The target is a carboxyltransferase domain-containing protein from Actinomycetota, and the binder is a minibinder.

Target sequence: MLVRRYGWDGLLLEVDDPAAWFRALRAARERGALSCEEIVPAARTVLLRGVRGEPRWAELAPAAAPPAPPQQVDVPVHWDGPDHDAVAAAWQTDPARVLRETVFTVAFCGFAPGFGYLTGLPERRWLPRLASPRTRVPAGSVALAGPYAGIYPRSSPGGWQLVGRTDAVLFDLDREPPALLAPGTLVRFTDA

Starting binder sequence: NEEIKRFMTNFFIHLKIMVGDKISDELFEAVYEYLKEVVKIYFPEYTDEEIYELYKEKHKKFY

This is the structural model for those sequences.
């Protein structure tokens, strides 16, 4: 783990497991062991803003023992995304089979209400973003880029490769919690 | 205010993950239209012009 100063009152943590660190740091703040205003996870980092005092990193590190077993969510997919055939060619196999056989974990959320960054793909399956991102990706699109899979909760710009679509509702203010996907949730793709 | 500025910073961190390091003029406009939709979910009091000024400021910083 590497810790860097970031601006006036921020610390940038470079960590192998940002999701585990995000959960541990949030819990530490709730119990008063960490004083900061914001905790922002990303792909390989966790940003702390508004830090007061000197964090005792050994005491704040994620516990070795896992929490209670995470919930699992099944996501039914129509495998008709516009990049499906390109991904099939790159993988020399059916993307539906690869994704169905992978148990994904929500590493962190962001970009849109209900968007989760899903990990679990082996490195040999990692794909680049599109060279020219789309100005509009339809809601429900199931997508791949780098180590991540994801599901667009609403129409938005995006550069990930689109392999399918789902009718699953990723964000609904009438639910508690509103987001279907939370950090640590297990996600399995199925055939719609 | 401070909450929307934090939101905008977080939005751009994730935008880099979603679209990469270059934004065409067409994509710039599409991102703005999308950002207005998302901001209104959490900050319904902000006008389109206020959102645009914050968007331009953050775009310069990140791109």
């Amino acid at each position: 783990m590497l810790v860097r100063r970031y601006g006036w009152d921020g610390l940038l943590l470079e960590v192998d497991d940002p999701a585990a660190w995000f959960r541990a740091l949030r819990a530490a703040r709730e119990r008063g062991a960490l004083s900061c205003e914001e905790i922002v996870p990303a792909a390989r980092t966790v940003l702390l803003r508004g830090v007061r005092g000197e964090p005792r990193w050994a005491e704040l590190a994620p516990a070795a023992a896992p929490p209670a077993p995470p919930q699992q969510v099944d996501v039914p997919v129509h495998w008709d995304g516009p990049d499906h055939d390109a991904v099939a060619a790159a993988w020399q196999t059916d993307p539906a089979r690869v994704l169905r056989e992978t148990v994904f974990t929500v590493a962190f959320c962001g970009f849109a209400p209900g968007f989760g960054y899903l990990t679990g793909l082996p490195e040999r399956r990692w794909l680049p973003r599109l060279a020219s991102p789309r100005t509009r990706v339809p809601a429900g699109s199931v997508a791949l880029a780098g180590p991540y899979a994801g599901i667009y909760p609403r129409s938005s710009p995006g550069g990930w490769q689109l392999v399918g679509r789902t009718d699953a509702v990723l964000f609904d203010l009438d639910r508690e919690p509103p987001a279907l996907l939370a950090p640590g949730t297990l996600v399995r793709f199925t055939d719609a | 205010n401070e909450e929307i500025k934090r939101f905008m910073t977080n939005f751009f961190i994730h935008l880099k993950i979603m679209v990469g390091d270059k934004i065409s003029d067409e994509l710039f406009e599409a991102v703005y239209e999308y950002l207005k939709e998302v901001v209104k979910i959490y900050f319904p009091e902000y006008t389109d012009e206020e959102i645009y000024e914050l968007y331009k400021e953050k775009h310069k910083k990140f791109y």

Every structure and every binding outcome described here is computed from models, not measured, and should be read as a prediction.

**Round 1: L15M**

Leu15 lies on the binder's first helix, where it only grazes the target's Phe111. The replacement exchanges one flexible, nonpolar side chain for another. If the binder is edited by L15M, it is predicted to bind the target less strongly, so the starting design remains the incumbent. Met15 makes a fuller contact with Phe111, but the whole pose shifts, and Tyr34 on the binder's second helix loses its contact with the target's Ser155. The contacts do not clearly explain the result. A better local contact is evidently no guarantee of a better complex.

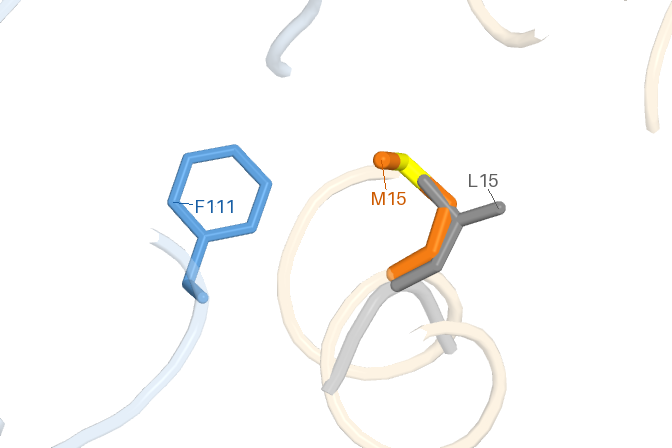
Close-up of L15M, with the old side chain in gray, the new one in orange and the target's Phe111 in blue. These views use one predicted model apiece and draw its polar contacts as dashes; the discussion ignores those that don't recur across predictions.

**Round 2: R6H**

Arg6, near the start of the binder's first helix, forms salt bridges with the target's Glu37 and Glu38 and also rests against Glu38. Histidine is shorter and carries less positive charge at neutral pH. The binder bearing R6H is predicted to perform like the incumbent, which is kept. His6 leaves the two glutamates and lies against the target's Tyr6 instead, while the binder's Ile17 gains a contact with Tyr148. The exchange suggests that the salt bridges contribute little that other contacts cannot replace.

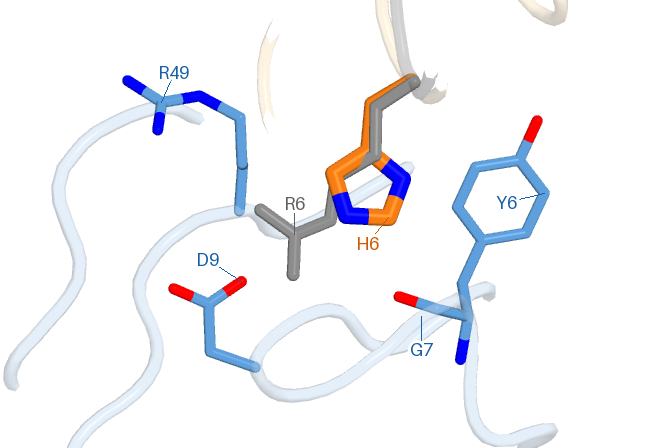
Close-up of R6H, with the old binder laid onto the new pose and the target's Tyr6, Gly7, Asp9 and Arg49 drawn.

**Round 3: Y34V**

Tyr34, on the second helix, is a busy residue. Its side chain hydrogen-bonds to the backbone of the target's Phe111, and it touches Phe111, Arg154, Ser155, Ser156 and Pro157. Valine is much smaller and cannot form a side-chain hydrogen bond. Provided Y34V is present, the binder's hold on the target is expected to stay as it was, and the incumbent is unchanged. Val34 keeps Arg154, Ser156 and Pro157 but gives up the rest, including the hydrogen bond. The binder's Leu27 gains a contact with Pro157, which may offset part of that loss.

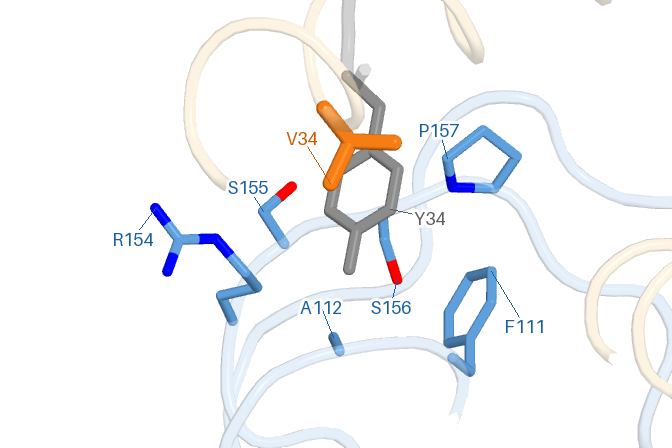
Close-up of Y34V, with the target's Phe111, Ala112, Arg154, Ser155, Ser156 and Pro157 drawn.

**Round 4: M18Q**

Met18 sits on the first helix among the target's Phe111, Phe115, Tyr117, Tyr152 and Trp160. Its backbone also hydrogen-bonds to the backbone of Gly159. Glutamine is similar in length but polar. All told, the M18Q variant is predicted to bind the target more strongly, and it becomes the new incumbent. Gln18 keeps Phe111, Tyr152, Trp160 and the backbone link to Gly159. It loses Phe115 and gains hydrogen bonds to Tyr117 and Tyr152, while Ile17 picks up Tyr148. The new hydrogen bonds are one plausible source of the improvement, since a polar side chain can pair with tyrosines where methionine offers only nonpolar contact.

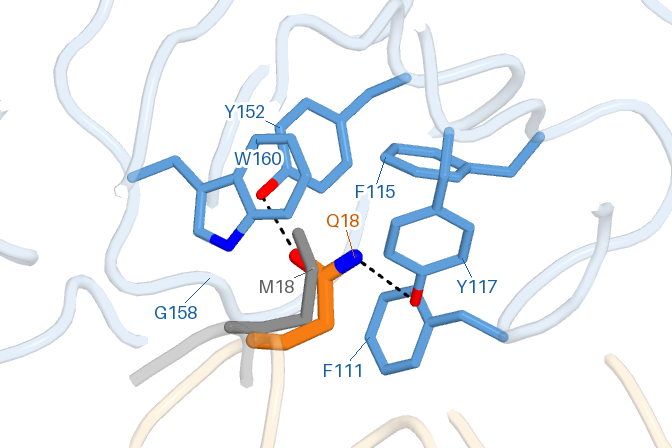
Close-up of M18Q, with the target's Phe111, Phe115, Tyr117, Tyr152, Gly158 and Trp160 drawn.

**Round 5: G20P**

Gly20 is in the loop after the first helix and only brushes the target's Arg129. Glycine is the most flexible residue and proline the most constrained. If the incumbent is edited by G20P, it is predicted to bind the target far less strongly, so M18Q is carried forward without it. Pro20 does make a fuller contact with Arg129, and Gln18 gains a hydrogen bond to Trp160. In exchange, the backbone hydrogen bonds from Ile17 to Trp160 and from Gln18 to Gly159 disappear, as does Gln18's contact with Tyr152. Proline's rigidity probably disturbs the neighboring backbone, at a cost one added contact does not repay.

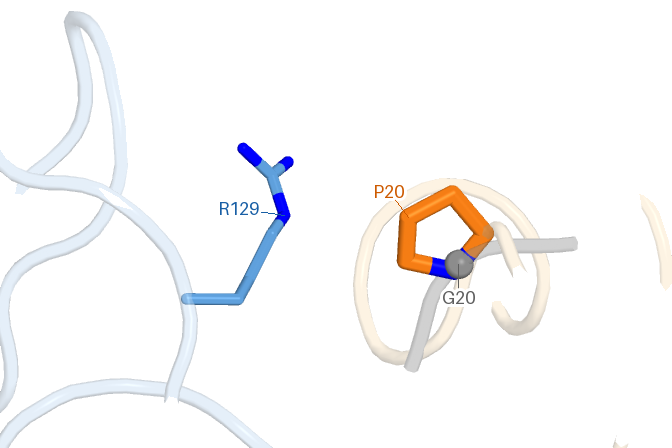
Close-up of G20P, with the target's Arg129 drawn.

**Round 6: V19K**

Val19, near the end of the first helix, lies against the target's Pro133 and Gly158. Lysine is longer and positively charged. The binder bearing V19K is predicted to underperform the incumbent by a wide margin, and the replacement is dropped. The model does not settle on a reliable placement for Lys19, so no new contacts can be read from it. A likely reason is that a charged side chain is poorly suited to a spot where a small nonpolar one had been touching proline and glycine.

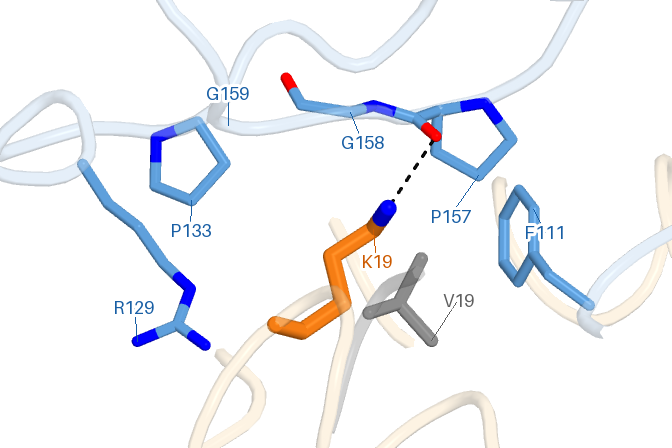
Close-up of V19K, with the target's Phe111, Arg129, Pro133, Pro157, Gly158 and Gly159 drawn.

**Round 7: H14I**

His14, in the middle of the first helix, touches the target's Phe108, Gly110, Phe111 and Tyr117, and hydrogen-bonds to Tyr117. Isoleucine has bulk but no polar group. Provided H14I is present, the binder's hold on the target is expected to loosen greatly, and the incumbent stands. Ile14 still meets Gly110, Phe111 and Tyr117, and the binder's Ile41 gains Pro113. What goes missing is the contact with Phe108 and the hydrogen bond to Tyr117. Since most of the nonpolar contact survives, the lost hydrogen bond is the likelier cause.

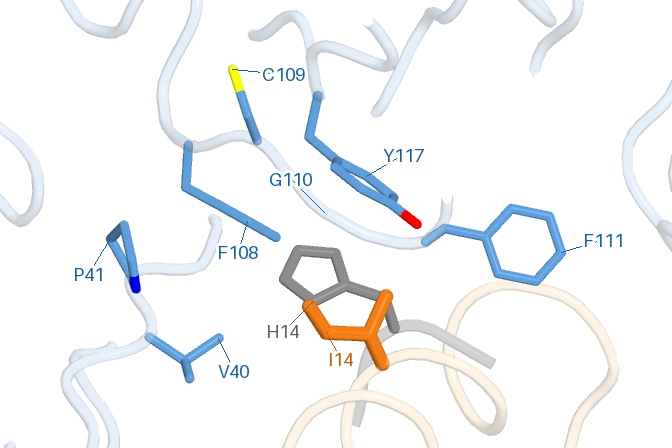
Close-up of H14I, with the target's Val40, Pro41, Phe108, Cys109, Gly110, Phe111 and Tyr117 drawn.

**Round 8: L27K**

Leu27, on the second helix, rests against the target's Pro133 and Thr135. The replacement puts a long, charged side chain in place of a compact nonpolar one. All told, the L27K variant is predicted to bind the target much more weakly, and the incumbent is retained. Lys27 has no dependable modeled position, so its contacts cannot be described. The likely difficulty is the charge, which gains nothing obvious from a neighbor such as Pro133.

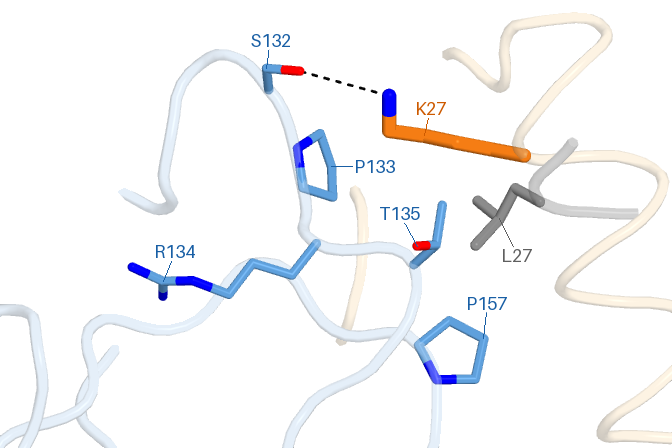
Close-up of L27K, with the target's Ser132, Pro133, Arg134, Thr135 and Pro157 drawn.

**Round 9: E26S**

Glu26, one residue earlier on the second helix, touches the target's Thr135. Serine is shorter and uncharged. If the incumbent is edited by E26S, it is predicted to bind the target just as strongly, and the incumbent remains in place. Ser26 has only a marginal contact with Thr135, and elsewhere the binder's Glu2 comes near the target's Glu37, a pairing of like charges. Neither change appears to matter much, which suggests that Glu26 is a minor contributor.

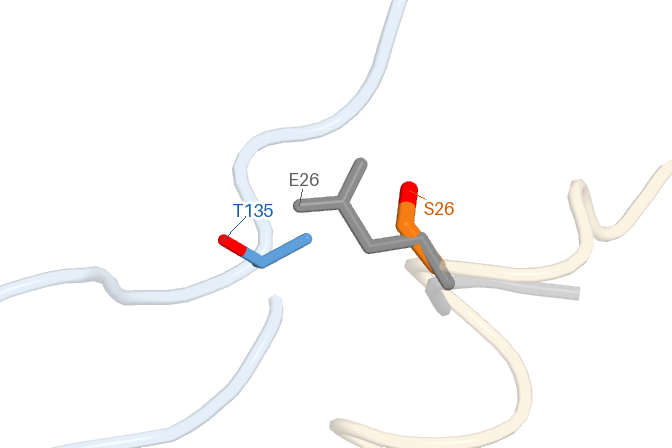
Close-up of E26S, with the target's Thr135 drawn.

**Round 10: L27F**

This round returns to Leu27 and its contacts with the target's Pro133 and Thr135, now with a larger, aromatic side chain that is still nonpolar. The binder bearing L27F is predicted to underperform the incumbent, which is kept. Phe27 reaches more of the surface, adding Arg134 and Pro157. Yet Glu26 loses Thr135, Tyr34 loses its hydrogen bond to the backbone of Phe111, and the binder's Lys61 comes near the target's Arg49, another like charge. The extra bulk may gain contact locally while upsetting its surroundings.

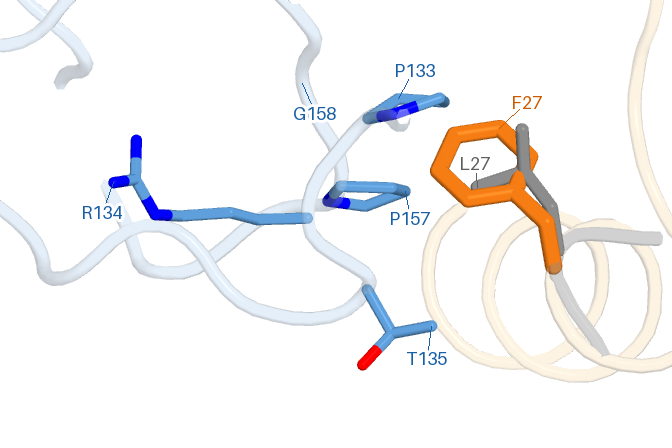
Close-up of L27F, with the target's Pro133, Arg134, Thr135, Pro157 and Gly158 drawn.

**Round 11: I41Q**

Ile41, farther along the second helix, makes only slight contact with the target's Pro113 and Arg154. Glutamine brings polarity. Provided I41Q is present, the binder's hold on the target is expected to loosen, so the incumbent is unchanged. Gln41 forms a hydrogen bond to Arg154, which on its face looks like an improvement. The contacts therefore do not explain the result, and the lesson is one of caution: an added hydrogen bond need not strengthen a complex.

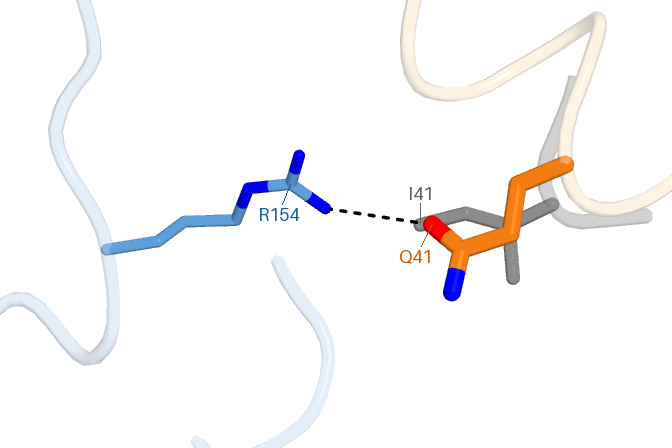
Close-up of I41Q, with the old binder laid onto the new pose and the target's Arg154 drawn.

**Round 12: V31H**

Val31, on the second helix, lies against the target's Pro157. Histidine is larger, aromatic and polar. All told, the V31H variant is predicted to bind the target much more weakly, and the incumbent stays. His31 still touches Pro157. Elsewhere the backbones of Lys16 and Gln18 gain hydrogen bonds to Arg129 and Trp160 respectively, and Tyr34 gains Ala112. Nothing in these contacts accounts for so large a loss. A bigger, more polar side chain may simply suit this place beside a proline less well than valine.

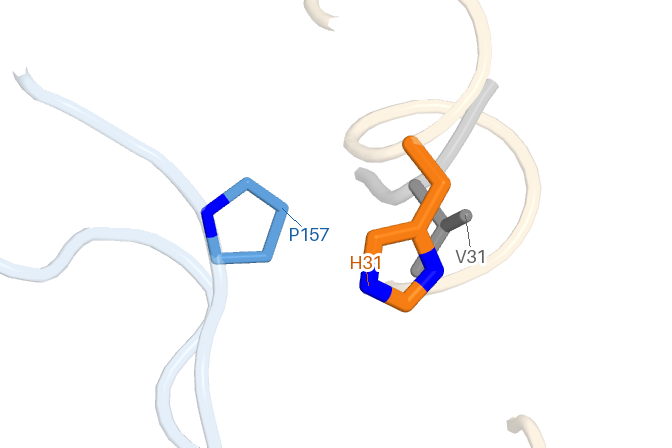
Close-up of V31H, with the target's Pro157 drawn.

**Round 13: Y34H**

Position 34 comes up again, with Tyr34 still touching the target's Phe111, Arg154, Ser155, Ser156 and Pro157 and hydrogen-bonding to the backbone of Phe111. Histidine is smaller but also aromatic and polar. If the incumbent is edited by Y34H, it is predicted to bind the target more strongly, and the new incumbent carries M18Q/Y34H. His34 keeps the hydrogen bond and the contacts with Phe111, Ser156 and Pro157. It gains Ala112 and gives up Arg154 and Ser155, while Asn10 loses Val40. A compact ring that retains the hydrogen bond may fit here better than tyrosine; valine, which lost that bond, brought no gain in the earlier background.

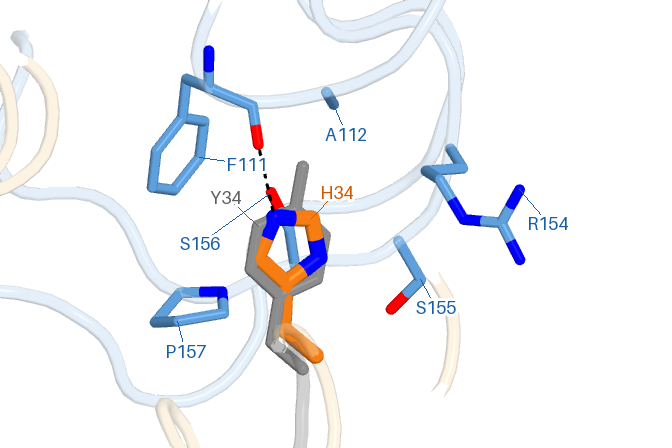
Close-up of Y34H, with the target's Phe111, Ala112, Arg154, Ser155, Ser156 and Pro157 drawn.

**Round 14: L27Q**

In the new incumbent, Leu27 touches the target's Pro133. Glutamine is polar but uncharged. The binder bearing L27Q is predicted to underperform the incumbent, and Leu27 is retained. Gln27 keeps Pro133 and adds a hydrogen bond to its backbone, while Asn10 regains Val40 and His34 gains Arg154. Despite these additions the prediction is worse, perhaps because a polar side chain gives up some of leucine's nonpolar character beside the proline.

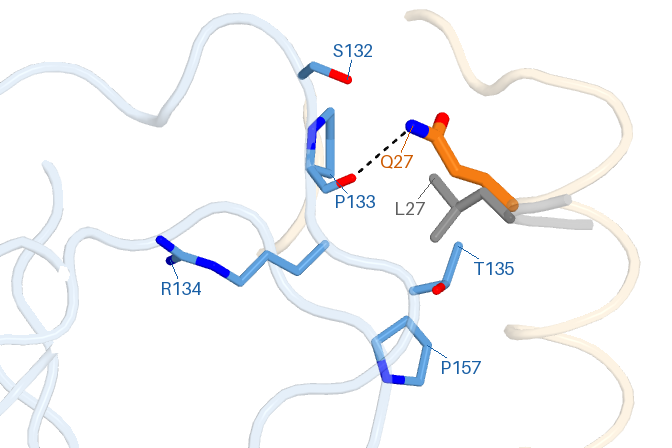
Close-up of L27Q, with the target's Ser132, Pro133, Arg134, Thr135 and Pro157 drawn.

**Round 15: E29K**

Glu29 is on the second helix but has no lasting contact with the target. The replacement reverses its charge. Provided E29K is present, the binder's hold on the target is expected to remain the same, and the incumbent is kept. Lys29 makes no lasting contact either, which fits a position that plays little part in the interface.

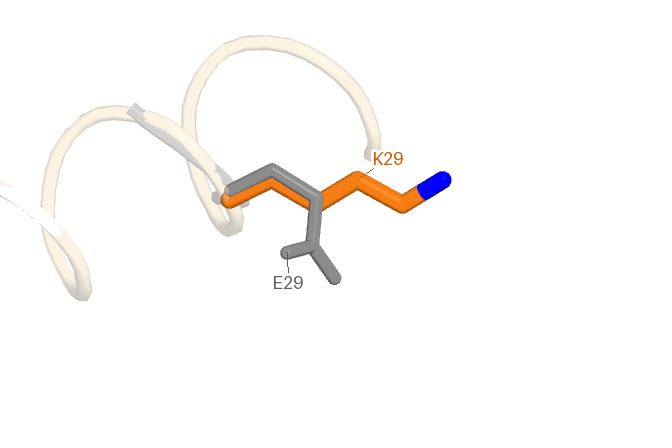
Close-up of E29K, where no target residue is near enough to be drawn.

**Round 16: Q18I**

Gln18 now touches the target's Phe111, Tyr152 and Trp160, with side-chain hydrogen bonds to Tyr117 and Tyr152 and the backbone link to Gly159. Isoleucine cannot form those side-chain bonds. All told, the Q18I variant is predicted to bind the target no differently, and the incumbent is unchanged. Ile18 keeps Phe111, Trp160 and the backbone link, and adds nonpolar contact with Phe115 and Tyr117. His34 also gains Arg154. Nonpolar contact may compensate for the lost hydrogen bonds, so these are helpful at most, not indispensable.

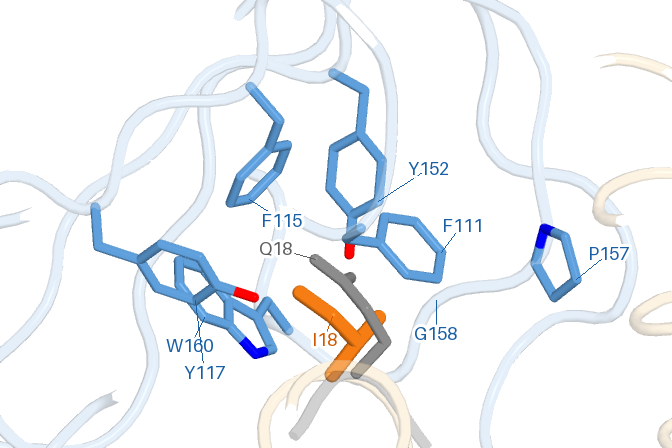
Close-up of Q18I, with the target's Phe111, Phe115, Tyr117, Tyr152, Pro157, Gly158 and Trp160 drawn.

**Round 17: H14N**

His14 again touches the target's Phe108, Gly110, Phe111 and Tyr117, with its hydrogen bond to Tyr117. Asparagine is smaller and not aromatic, but it is polar. If the incumbent is edited by H14N, it is predicted to bind the target just as strongly, and His14 is kept. Asn14 loses Phe108 but preserves the other contacts and the hydrogen bond. Set beside isoleucine, which lost both, this suggests that the hydrogen bond matters more than the contact with Phe108.

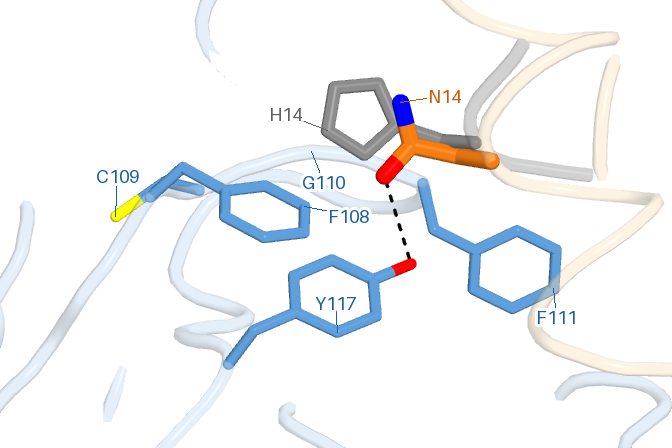
Close-up of H14N, with the target's Phe108, Cys109, Gly110, Phe111 and Tyr117 drawn.

**The best design**

The best design overall is the one carrying M18Q/Y34H, predicted to bind more strongly than the starting binder.

Final binder sequence: NEEIKRFMTNFFIHLKIQVGDKISDELFEAVYEHLKEVVKIYFPEYTDEEIYELYKEKHKKFY

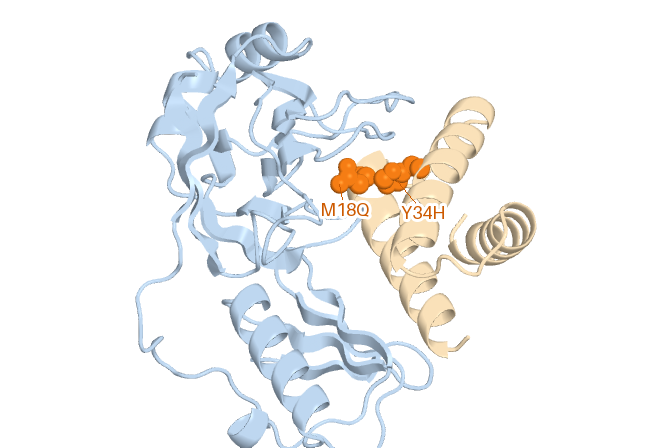
The whole final complex, with the target in pale blue, the binder in pale orange and the side chains that differ from the start shown as orange spheres.

**What this target wants from a binder**

The predictions favor two helices that present mostly nonpolar side chains, with polar groups at a few chosen points. On the first helix, position 14 wants a side chain that can hydrogen-bond to the target's Tyr117: histidine and asparagine serve equally, and isoleucine does badly. Position 18, among aromatic residues, accepts glutamine or isoleucine; glutamine improved on methionine, though its hydrogen bonds are not proven to be the reason. Position 19 favors valine over lysine, and Gly20 should not become proline.

On the second helix, position 27 favors leucine beside Pro133: lysine is much worse, and phenylalanine and glutamine are also worse. Position 31 favors valine over histidine near Pro157. Position 34 favors histidine, which keeps the hydrogen bond to the backbone of Phe111, although valine matched tyrosine without it. Ile41 is better left alone, for reasons the contacts do not show, and the same holds for Leu15 on the first helix.

Positions 6, 26 and 29 tolerate the single replacement tried at each, so they offer room for change. Phe11, Ile17, Ala30 and Glu37 of the binder also meet the target in the final model, but none was varied, so their importance remains open. Above all, the predictions caution against placing lysine at positions 19 or 27, and against judging a replacement by its new contacts alone.